Biochemist: The target is a glyoxalase superfamily protein from Pseudomonas veronii: MTTIETLKSQAKRLRTHLSANNIPLSHSQTLEAVAVMHGHRDWNTVSAMSKVAALQQEREPLMVYVTPDTSADELRGDVENLLRRAPMVIRFRLDTRITFEQARFARSVATEVEHVGVKVEFDSPL

The starting nanobody, numbered sequentially along the chain, is: EVQLVESGGGVVQPGGSLRLSCVASRIDISLYQMAWYRQTPGNQRDWLATISIDGFTSYADSVKGRFTVSRDNAKNTVYLQMNSLRPEDTALYYCRDKQHGYWGQGTLVTVSS

Backbone model:
């Protein structure tokens, strides 16, 4: 599922292109076109679905667990798979027994997640 | 309370096959990534395979090509098909819910002649 921010970015690029070719569309018209391209009825539907997804993410955000048993390959694979869901937020839970090196690696992966526009939260159950 | 129950372990000859099952209760696994691990005495648990929410799979190099993870969401069950088993595959096998971190109790696989 493509995020609403990705759709907005697509609409911005589309509008720029059309304007450069003397086909002016309003912001609203361009958003509607992008919504239809993705199989939605209209932009209001996209917006409503995004709000529902955000509420679901607040209740049960997608989790990445990092434990002493977690390899680098496992962690990257888990994150890549979750990112395919176009989440609003991914929550990292770091086991208290992980090494400093594992923690540093997990934080670097989290930074990469944030760079692609996904919010990262660290779960700190005390 | 959430429970994950592994089964299908047993004794098998080298080169043989086994299919492990992990049945979940009080959690809908269709919404979550699920994974298989194994552990030998005195060692950390080794990750083996993950199946994503959308059915994409990833594998540790040691089992790639021999093990296949799958799921049957209607039965709330995850499977690990193990082929071409070797003595070094002898271990206690666990499934795990990657969203909440729940572990099962494990099922023992012994590969010996």
């Amino acid at each position: 599922m493509t995020t609403i921010e990705t759709l907005k970015s697509q609409a911005k690029r589309l509008r720029t292109h059309l304007s450069a070719n003397n086909i002016p569309l309003s912001h609203s018209q361009t958003l509607e076109a992008v919504a239809v391209m993705h199989g939605h009825r209209d932009w209001n539907t996209v917006s409503a679905m995004s709000k529902v997804a955000a509420l679901q993410q607040e209740r049960e955000p997608l989790m990445v667990y990092v434990t002493p048993d977690t390899s680098a390959d496992e962690l990257r694979g888990d994150v890549e798979n979750l990112l395919r869901r176009a989440p609003m937020v991914i929550r990292f839970r770091l086991d208290t027994r992980i090494t400093f090196e594992q923690a540093r690696f997990a934080r670097s992966v989290a930074t990469e997640v944030e760079h692609v526009g996904v919010k990262v939260e660290f779960d700190s159950p005390l | 309370e959430v429970q994950l129950v592994e089964s299908g372990g047993g004794v098998v000859q080298p080169g043989g096959s086994l299919r492990l099952s992990c049945v979940a209760s009080r959690i809908d696994i269709s919404l979550y990534q699920m994974a298989w691990y194994r552990q030998t005495p005195g060692n950390q648990r080794d990750w083996l395979a993950t199946i994503s929410i959308d059915g994409f799979t990833s594998y540790a190099d040691s089992v790639k090509g021999r093990f296949t993870v799958s799921r049957d969401n209607a039965k709330n069950t995850v499977y690990l098909q193990m082929n071409s088993l070797r003595p070094e595959d002898t271990a206690l096998y666990y499934c795990r819910d990657k969203q909440h971190g729940y572990w099962g109790q494990g099922t023992l696989v012994t590969v010996s002649s």

Structural biologist: Every structure and outcome here is predicted, and none is measured.

Biochemist: The first trial is S52E, in the binder's CDR2. What happens?

Structural biologist: Predicted affinity decreases. The serine rests against N81 on a target helix, while the variant has no reliable pose. A longer, charged side chain may fit poorly in these surroundings.

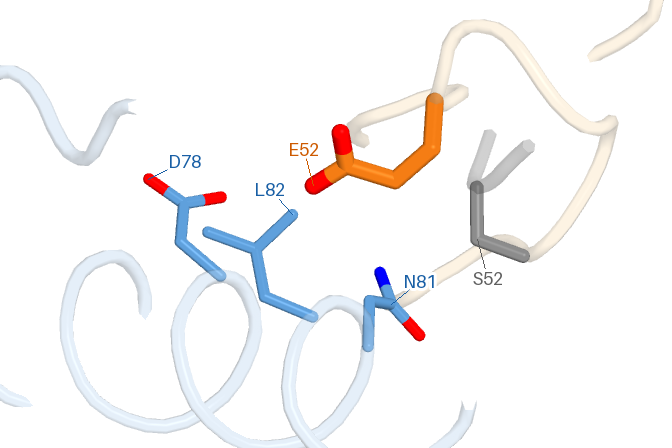
S52E near target D78, N81 and L82, with the old side chain gray, the new one orange and target residues blue. Throughout, dashed lines are the polar contacts of just the one model drawn; the text counts only contacts that most of the models share.

Biochemist: And S52E+F56Y, both in CDR2?

Structural biologist: That pair is computed to be unfavorable. F56 originally lies against target R84, and giving it a hydroxyl does not rescue the glutamate. The pose is again uncertain, so the starting sequence remains the working design.

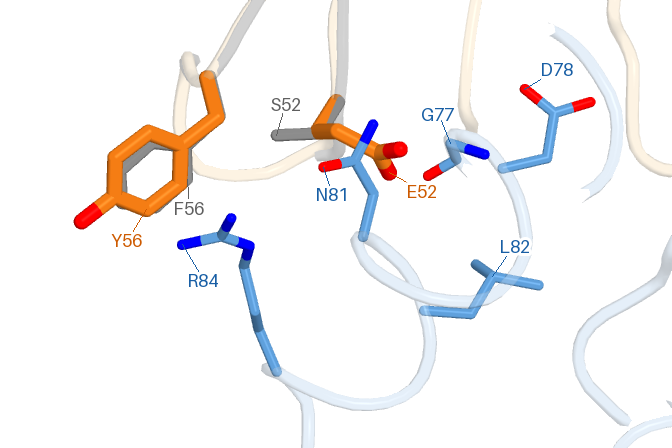
S52E+F56Y laid onto the earlier pose, near target N81 and R84.

Biochemist: What about R96T+Q99L+H100V in CDR3?

Structural biologist: It comes out behind in the prediction. R96 only grazes target Y65 and T67, but Q99 hydrogen-bonds to the target backbone at P61 and M63, and H100 to target E60. Leucine and valine side chains cannot make such bonds, a possible cause, though no dependable pose confirms it.

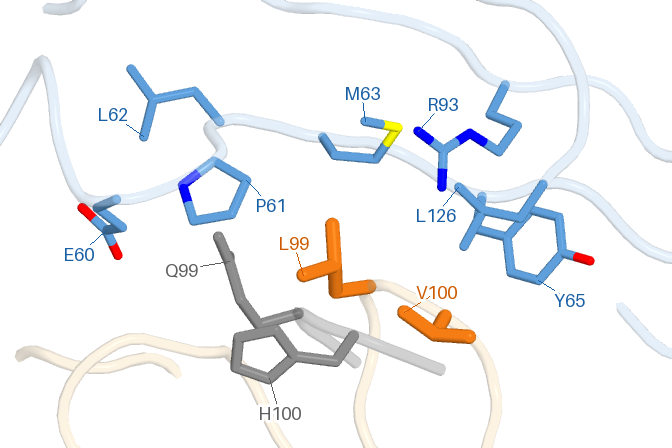
Q99L+H100V near target E60, P61 and M63.

Biochemist: How does I53V+F56Y do in CDR2?

Structural biologist: Predicted affinity is about the same, so neither edit is kept. Valine still touches target R85, and tyrosine R84, as conservative replacements might. Binder Q33 gains packing on target N81, while binder D54 loses its salt bridge to R85.

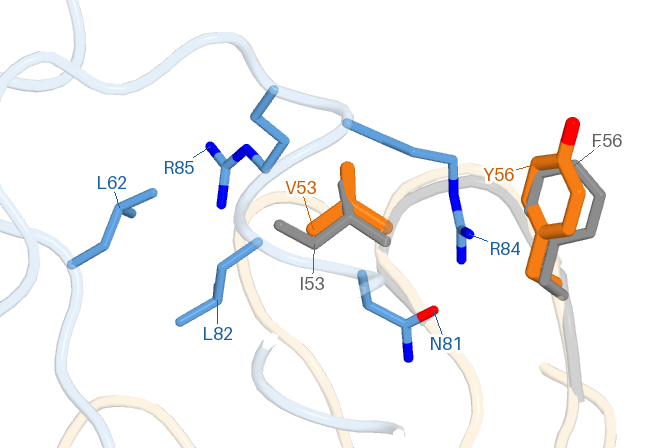
I53V+F56Y near target N81, R84 and R85.

Biochemist: Then D54G, in the same loop?

Structural biologist: This variant is predicted to bind more weakly, and its placement is unclear. Glycine gives up the salt bridge to target R85, but the previous trial loses that bridge without evident cost, so added loop flexibility may also matter.

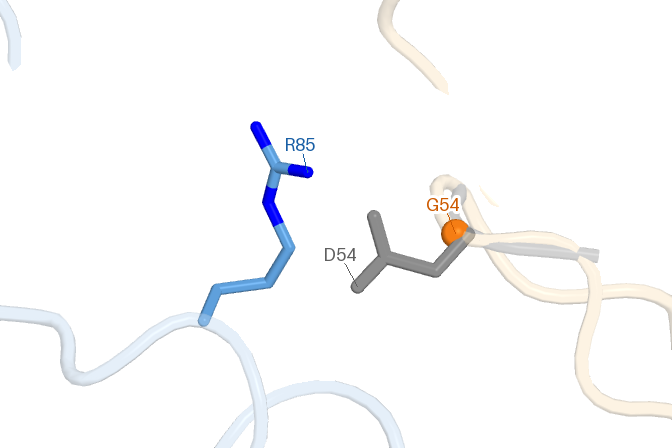
D54G laid onto the earlier pose, near target R85.

Biochemist: What does T50H do, at the start of CDR2?

Structural biologist: It is expected to reduce affinity. The threonine just brushes target D78 and N81. A bulky ring might crowd the helix there, although the model offers no trustworthy pose.

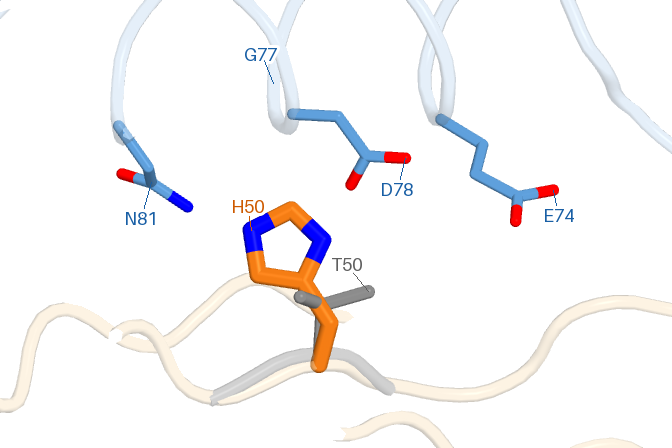
T50H laid onto the earlier pose, near target D78 and N81.

Biochemist: And I53R?

Structural biologist: It comes out roughly level in the prediction and is not adopted. Isoleucine leans on target R85, where another positive charge might seem unwelcome. With the new pose unresolved, the contacts don't explain this tolerance.

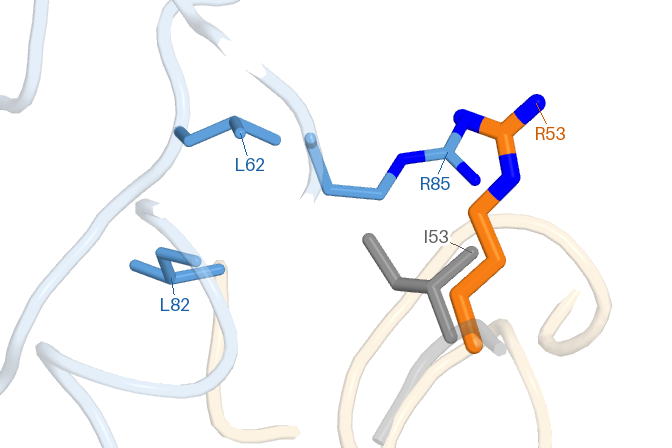
I53R laid onto the earlier pose, near target L82 and R85.

Biochemist: What about Y32N+R96Y+G101F, spanning CDR1 and CDR3?

Structural biologist: The combination is computed to be about neutral, and the working design stands. Y32 packs against and hydrogen-bonds to target E60, while R96 and G101 skim target Y65. The new rings could offset the lost tyrosine, but without a convincing pose that is speculation.

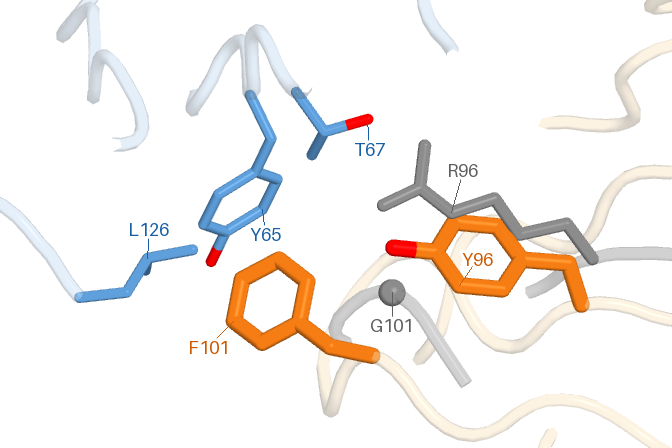
R96Y+G101F near target Y65, T67 and L126.

Biochemist: How does F56K fare?

Structural biologist: Predicted affinity decreases, and no clear pose emerges. Lysine replaces the ring lying on target R84 with a like charge. Since tyrosine is tolerated here alongside I53V, the position appears to prefer an aromatic face.

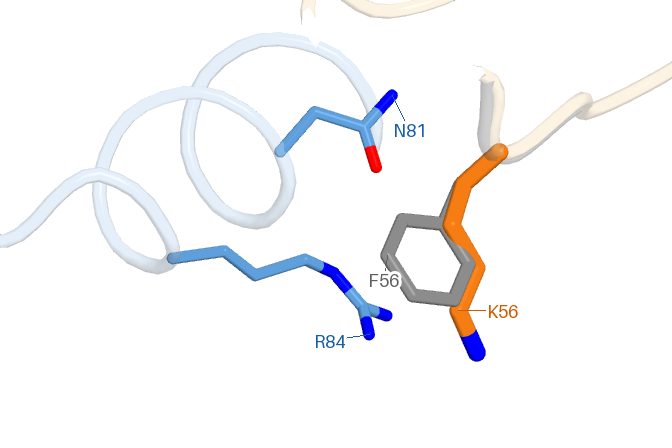
F56K laid onto the earlier pose, near target N81 and R84.

Biochemist: And I53V+D54E?

Structural biologist: This pair is predicted to bind more tightly and becomes the working design. Both new side chains touch target R85 only lightly, and the salt bridge is gone. Elsewhere, binder L31 gains a backbone hydrogen bond to R85, and binder Q33 and Q44 pack on target D78 and P68, respectively. The benefit may come from a small reseating, with neither edit isolated.

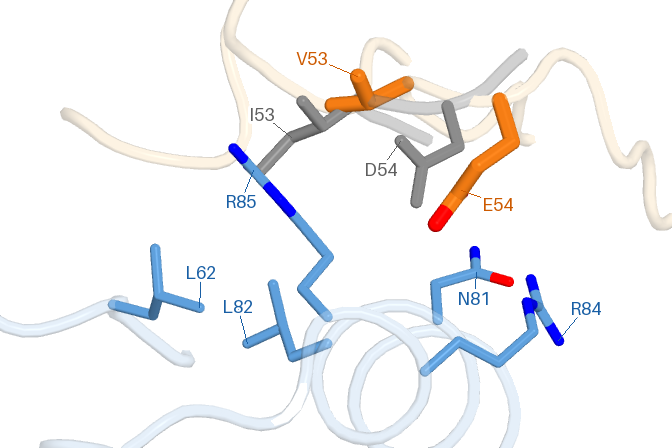
I53V+D54E near target N81, R84 and R85.

Biochemist: On that background, what does I27L+S52E+Q99R do, with an edit in each CDR?

Structural biologist: Predicted affinity increases, and all three are carried forward. The pose shifts. E52 keeps the serine's contact with target N81 and adds a salt bridge to R85. R99 trades glutamine's hydrogen bonds along the target strand for packing on Y65, close to the like charge of target R93. Position 27 makes no lasting contact before or after.

Binder Q33 switches from target D78 to the M63 backbone, and L31 loses its bond to R85. Binder W47 and E54 gain packing on target D73 and R85, respectively. Since S52E alone is computed to be unfavorable in the starting design, any benefit from it probably depends on the other edits.

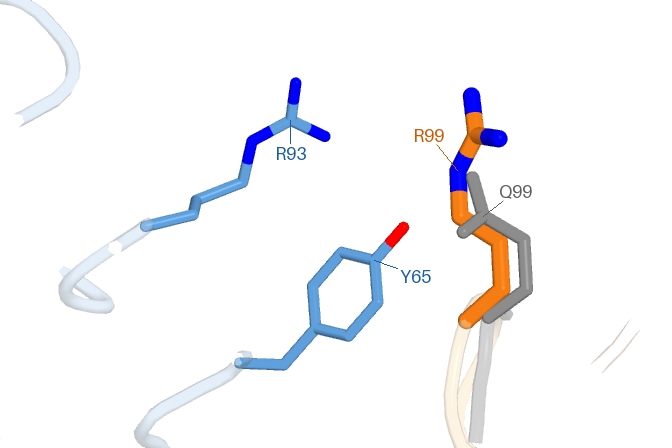
Q99R near target Y65 and R93, with the old binder laid onto the new pose.

Biochemist: What happens with E52S+R99E?

Structural biologist: It comes out far behind in the prediction, with no settled pose. Serine cannot keep the salt bridge to target R85. Glutamate at 99 might complement target R93, but it removes the arginine lying on Y65. Either loss could be responsible.

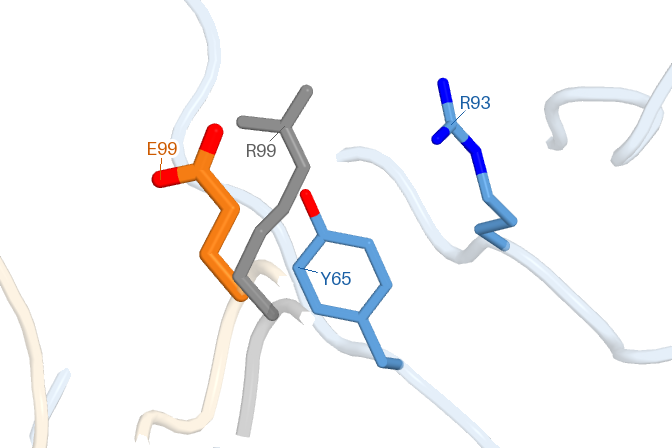
R99E near target Y65 and R93.

Biochemist: And K98H+R99M in CDR3?

Structural biologist: These edits are expected to reduce affinity sharply. K98 forms salt bridges with target E74 and D78, which a shorter, mostly neutral histidine is unlikely to sustain. Methionine also replaces the arginine on target Y65, and the pose is doubtful, so the cause cannot be assigned.

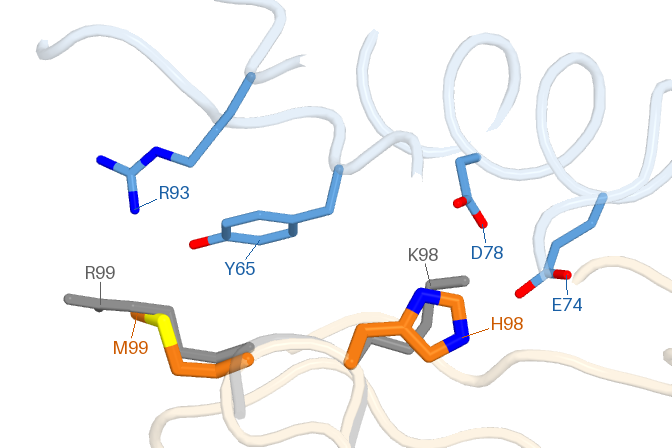
K98H+R99M laid onto the earlier pose, near target Y65, E74, D78 and R93.

Biochemist: What about S58R in CDR2?

Structural biologist: It is computed to be strongly unfavorable. The serine sits against target G77 and hydrogen-bonds to N81. Glycine allows a close approach to the helix, probably leaving too little room for arginine, though the variant cannot be placed reliably.

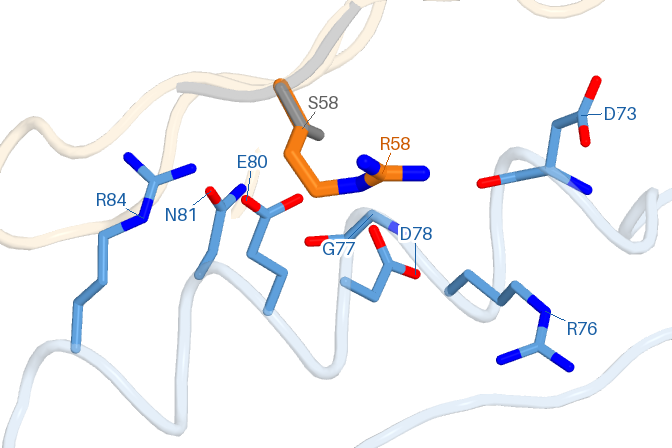
S58R laid onto the earlier pose, near target G77, N81 and R84.

Biochemist: How does R96S do in CDR3?

Structural biologist: It is expected to enhance affinity and joins the working design. By now R96 packs on target D69 and forms a salt bridge with it, whereas serine makes no steady contact. However, binder K98 gains packing on target Y65 and D78, H100 hydrogen-bonds to target T67, and R99 is no longer close to target R93. Removing a long side chain may let the loop settle better.

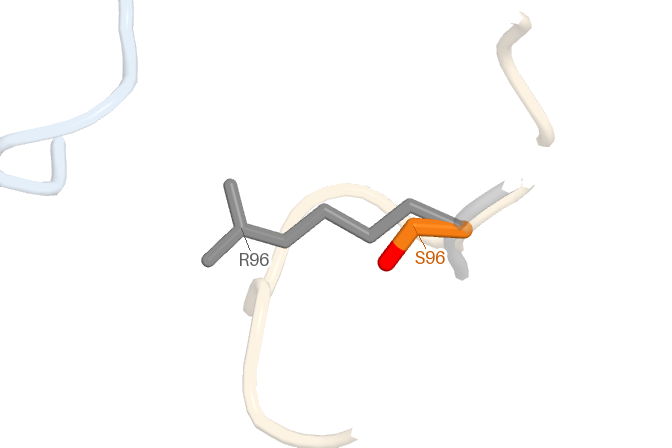
R96S with the old binder laid onto the new pose, and no target residue close enough to draw.

Biochemist: Then F56Y+S58N+R99F?

Structural biologist: Predicted affinity decreases steeply, and the pose becomes uncertain. The edits alter F56's packing on target N81, R84 and R85, the serine's fit at G77 and N81, and the arginine's contact with Y65. Given the earlier tolerance of F56Y, the other two are likelier causes, but none is isolated.

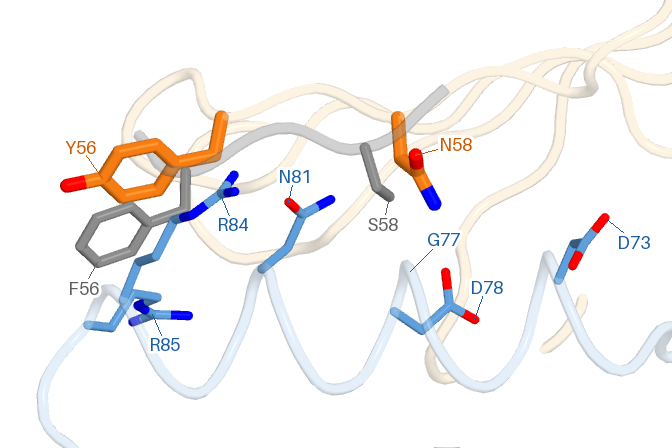
F56Y+S58N near target G77, N81, R84 and R85.

Biochemist: And Q33Y in CDR1?

Structural biologist: That variant is predicted to bind much more weakly. Glutamine's hydrogen bond to the target M63 backbone gives way to tyrosine packing on D78, and binder E52 loses its packing on R85. The ring seems to cost a polar anchor and disturb a neighbor.

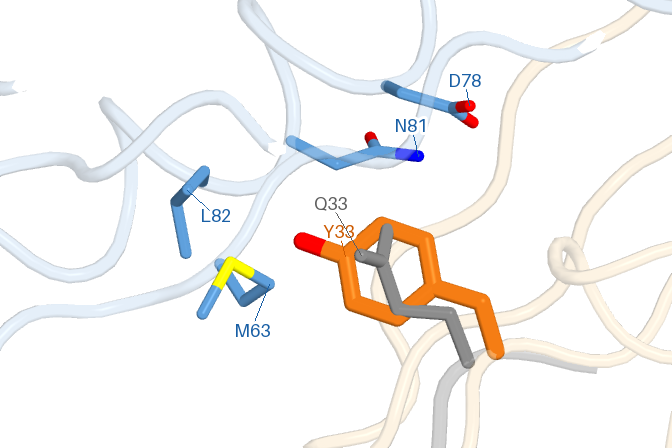
Q33Y near target M63, D78, N81 and L82.

Biochemist: Which design is best overall?

Structural biologist: The one carrying I27L+S52E+I53V+D54E+R96S+Q99R, which comes out far ahead of the start in the prediction and has a confidently modelled interface: EVQLVESGGGVVQPGGSLRLSCVASRLDISLYQMAWYRQTPGNQRDWLATIEVEGFTSYADSVKGRFTVSRDNAKNTVYLQMNSLRPEDTALYYCSDKRHGYWGQGTLVTVSS

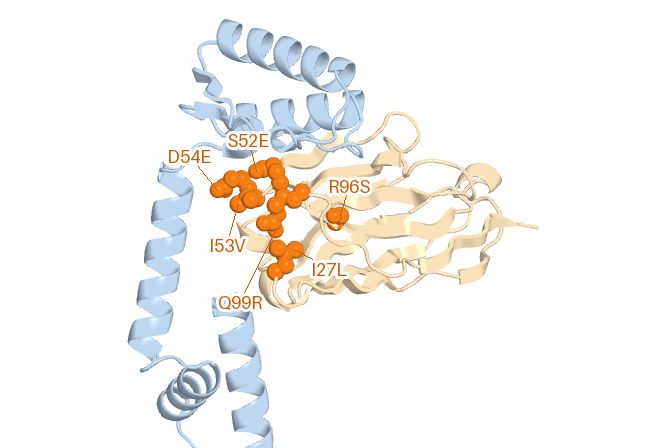
The final complex, with the target pale blue, the binder pale orange and side chains that differ from the start as orange spheres.

Biochemist: So what does this target want from a binder?

Structural biologist: The predictions favor matching both charged ends of the target helix running from D73 to R85. At the acidic end, binder K98 pairs with E74 and D78, supported by framework Y37 hydrogen-bonding to E74 and W47 packing on D73 and E74. At the basic end, they favor an aromatic binder residue 56 over N81, R84 and R85 and, in the final pose, a glutamate at 52 paired with R85. Binder T57 adds a backbone hydrogen bond to R84. Between the ends, a small serine at 58 fits against G77 and bonds to N81.

Along the neighboring target strand and loop, the favored arrangement has binder Q33 bonding to the M63 backbone, R99 lying on Y65 and H100 bonding to T67, with a small residue at 96 even at the price of a salt bridge.

The predictions argue against bulky side chains at binder positions 33, 50 and 58, glycine at 54 and lysine at 56. They also discourage replacing K98 or R99, though that evidence comes only from combined edits.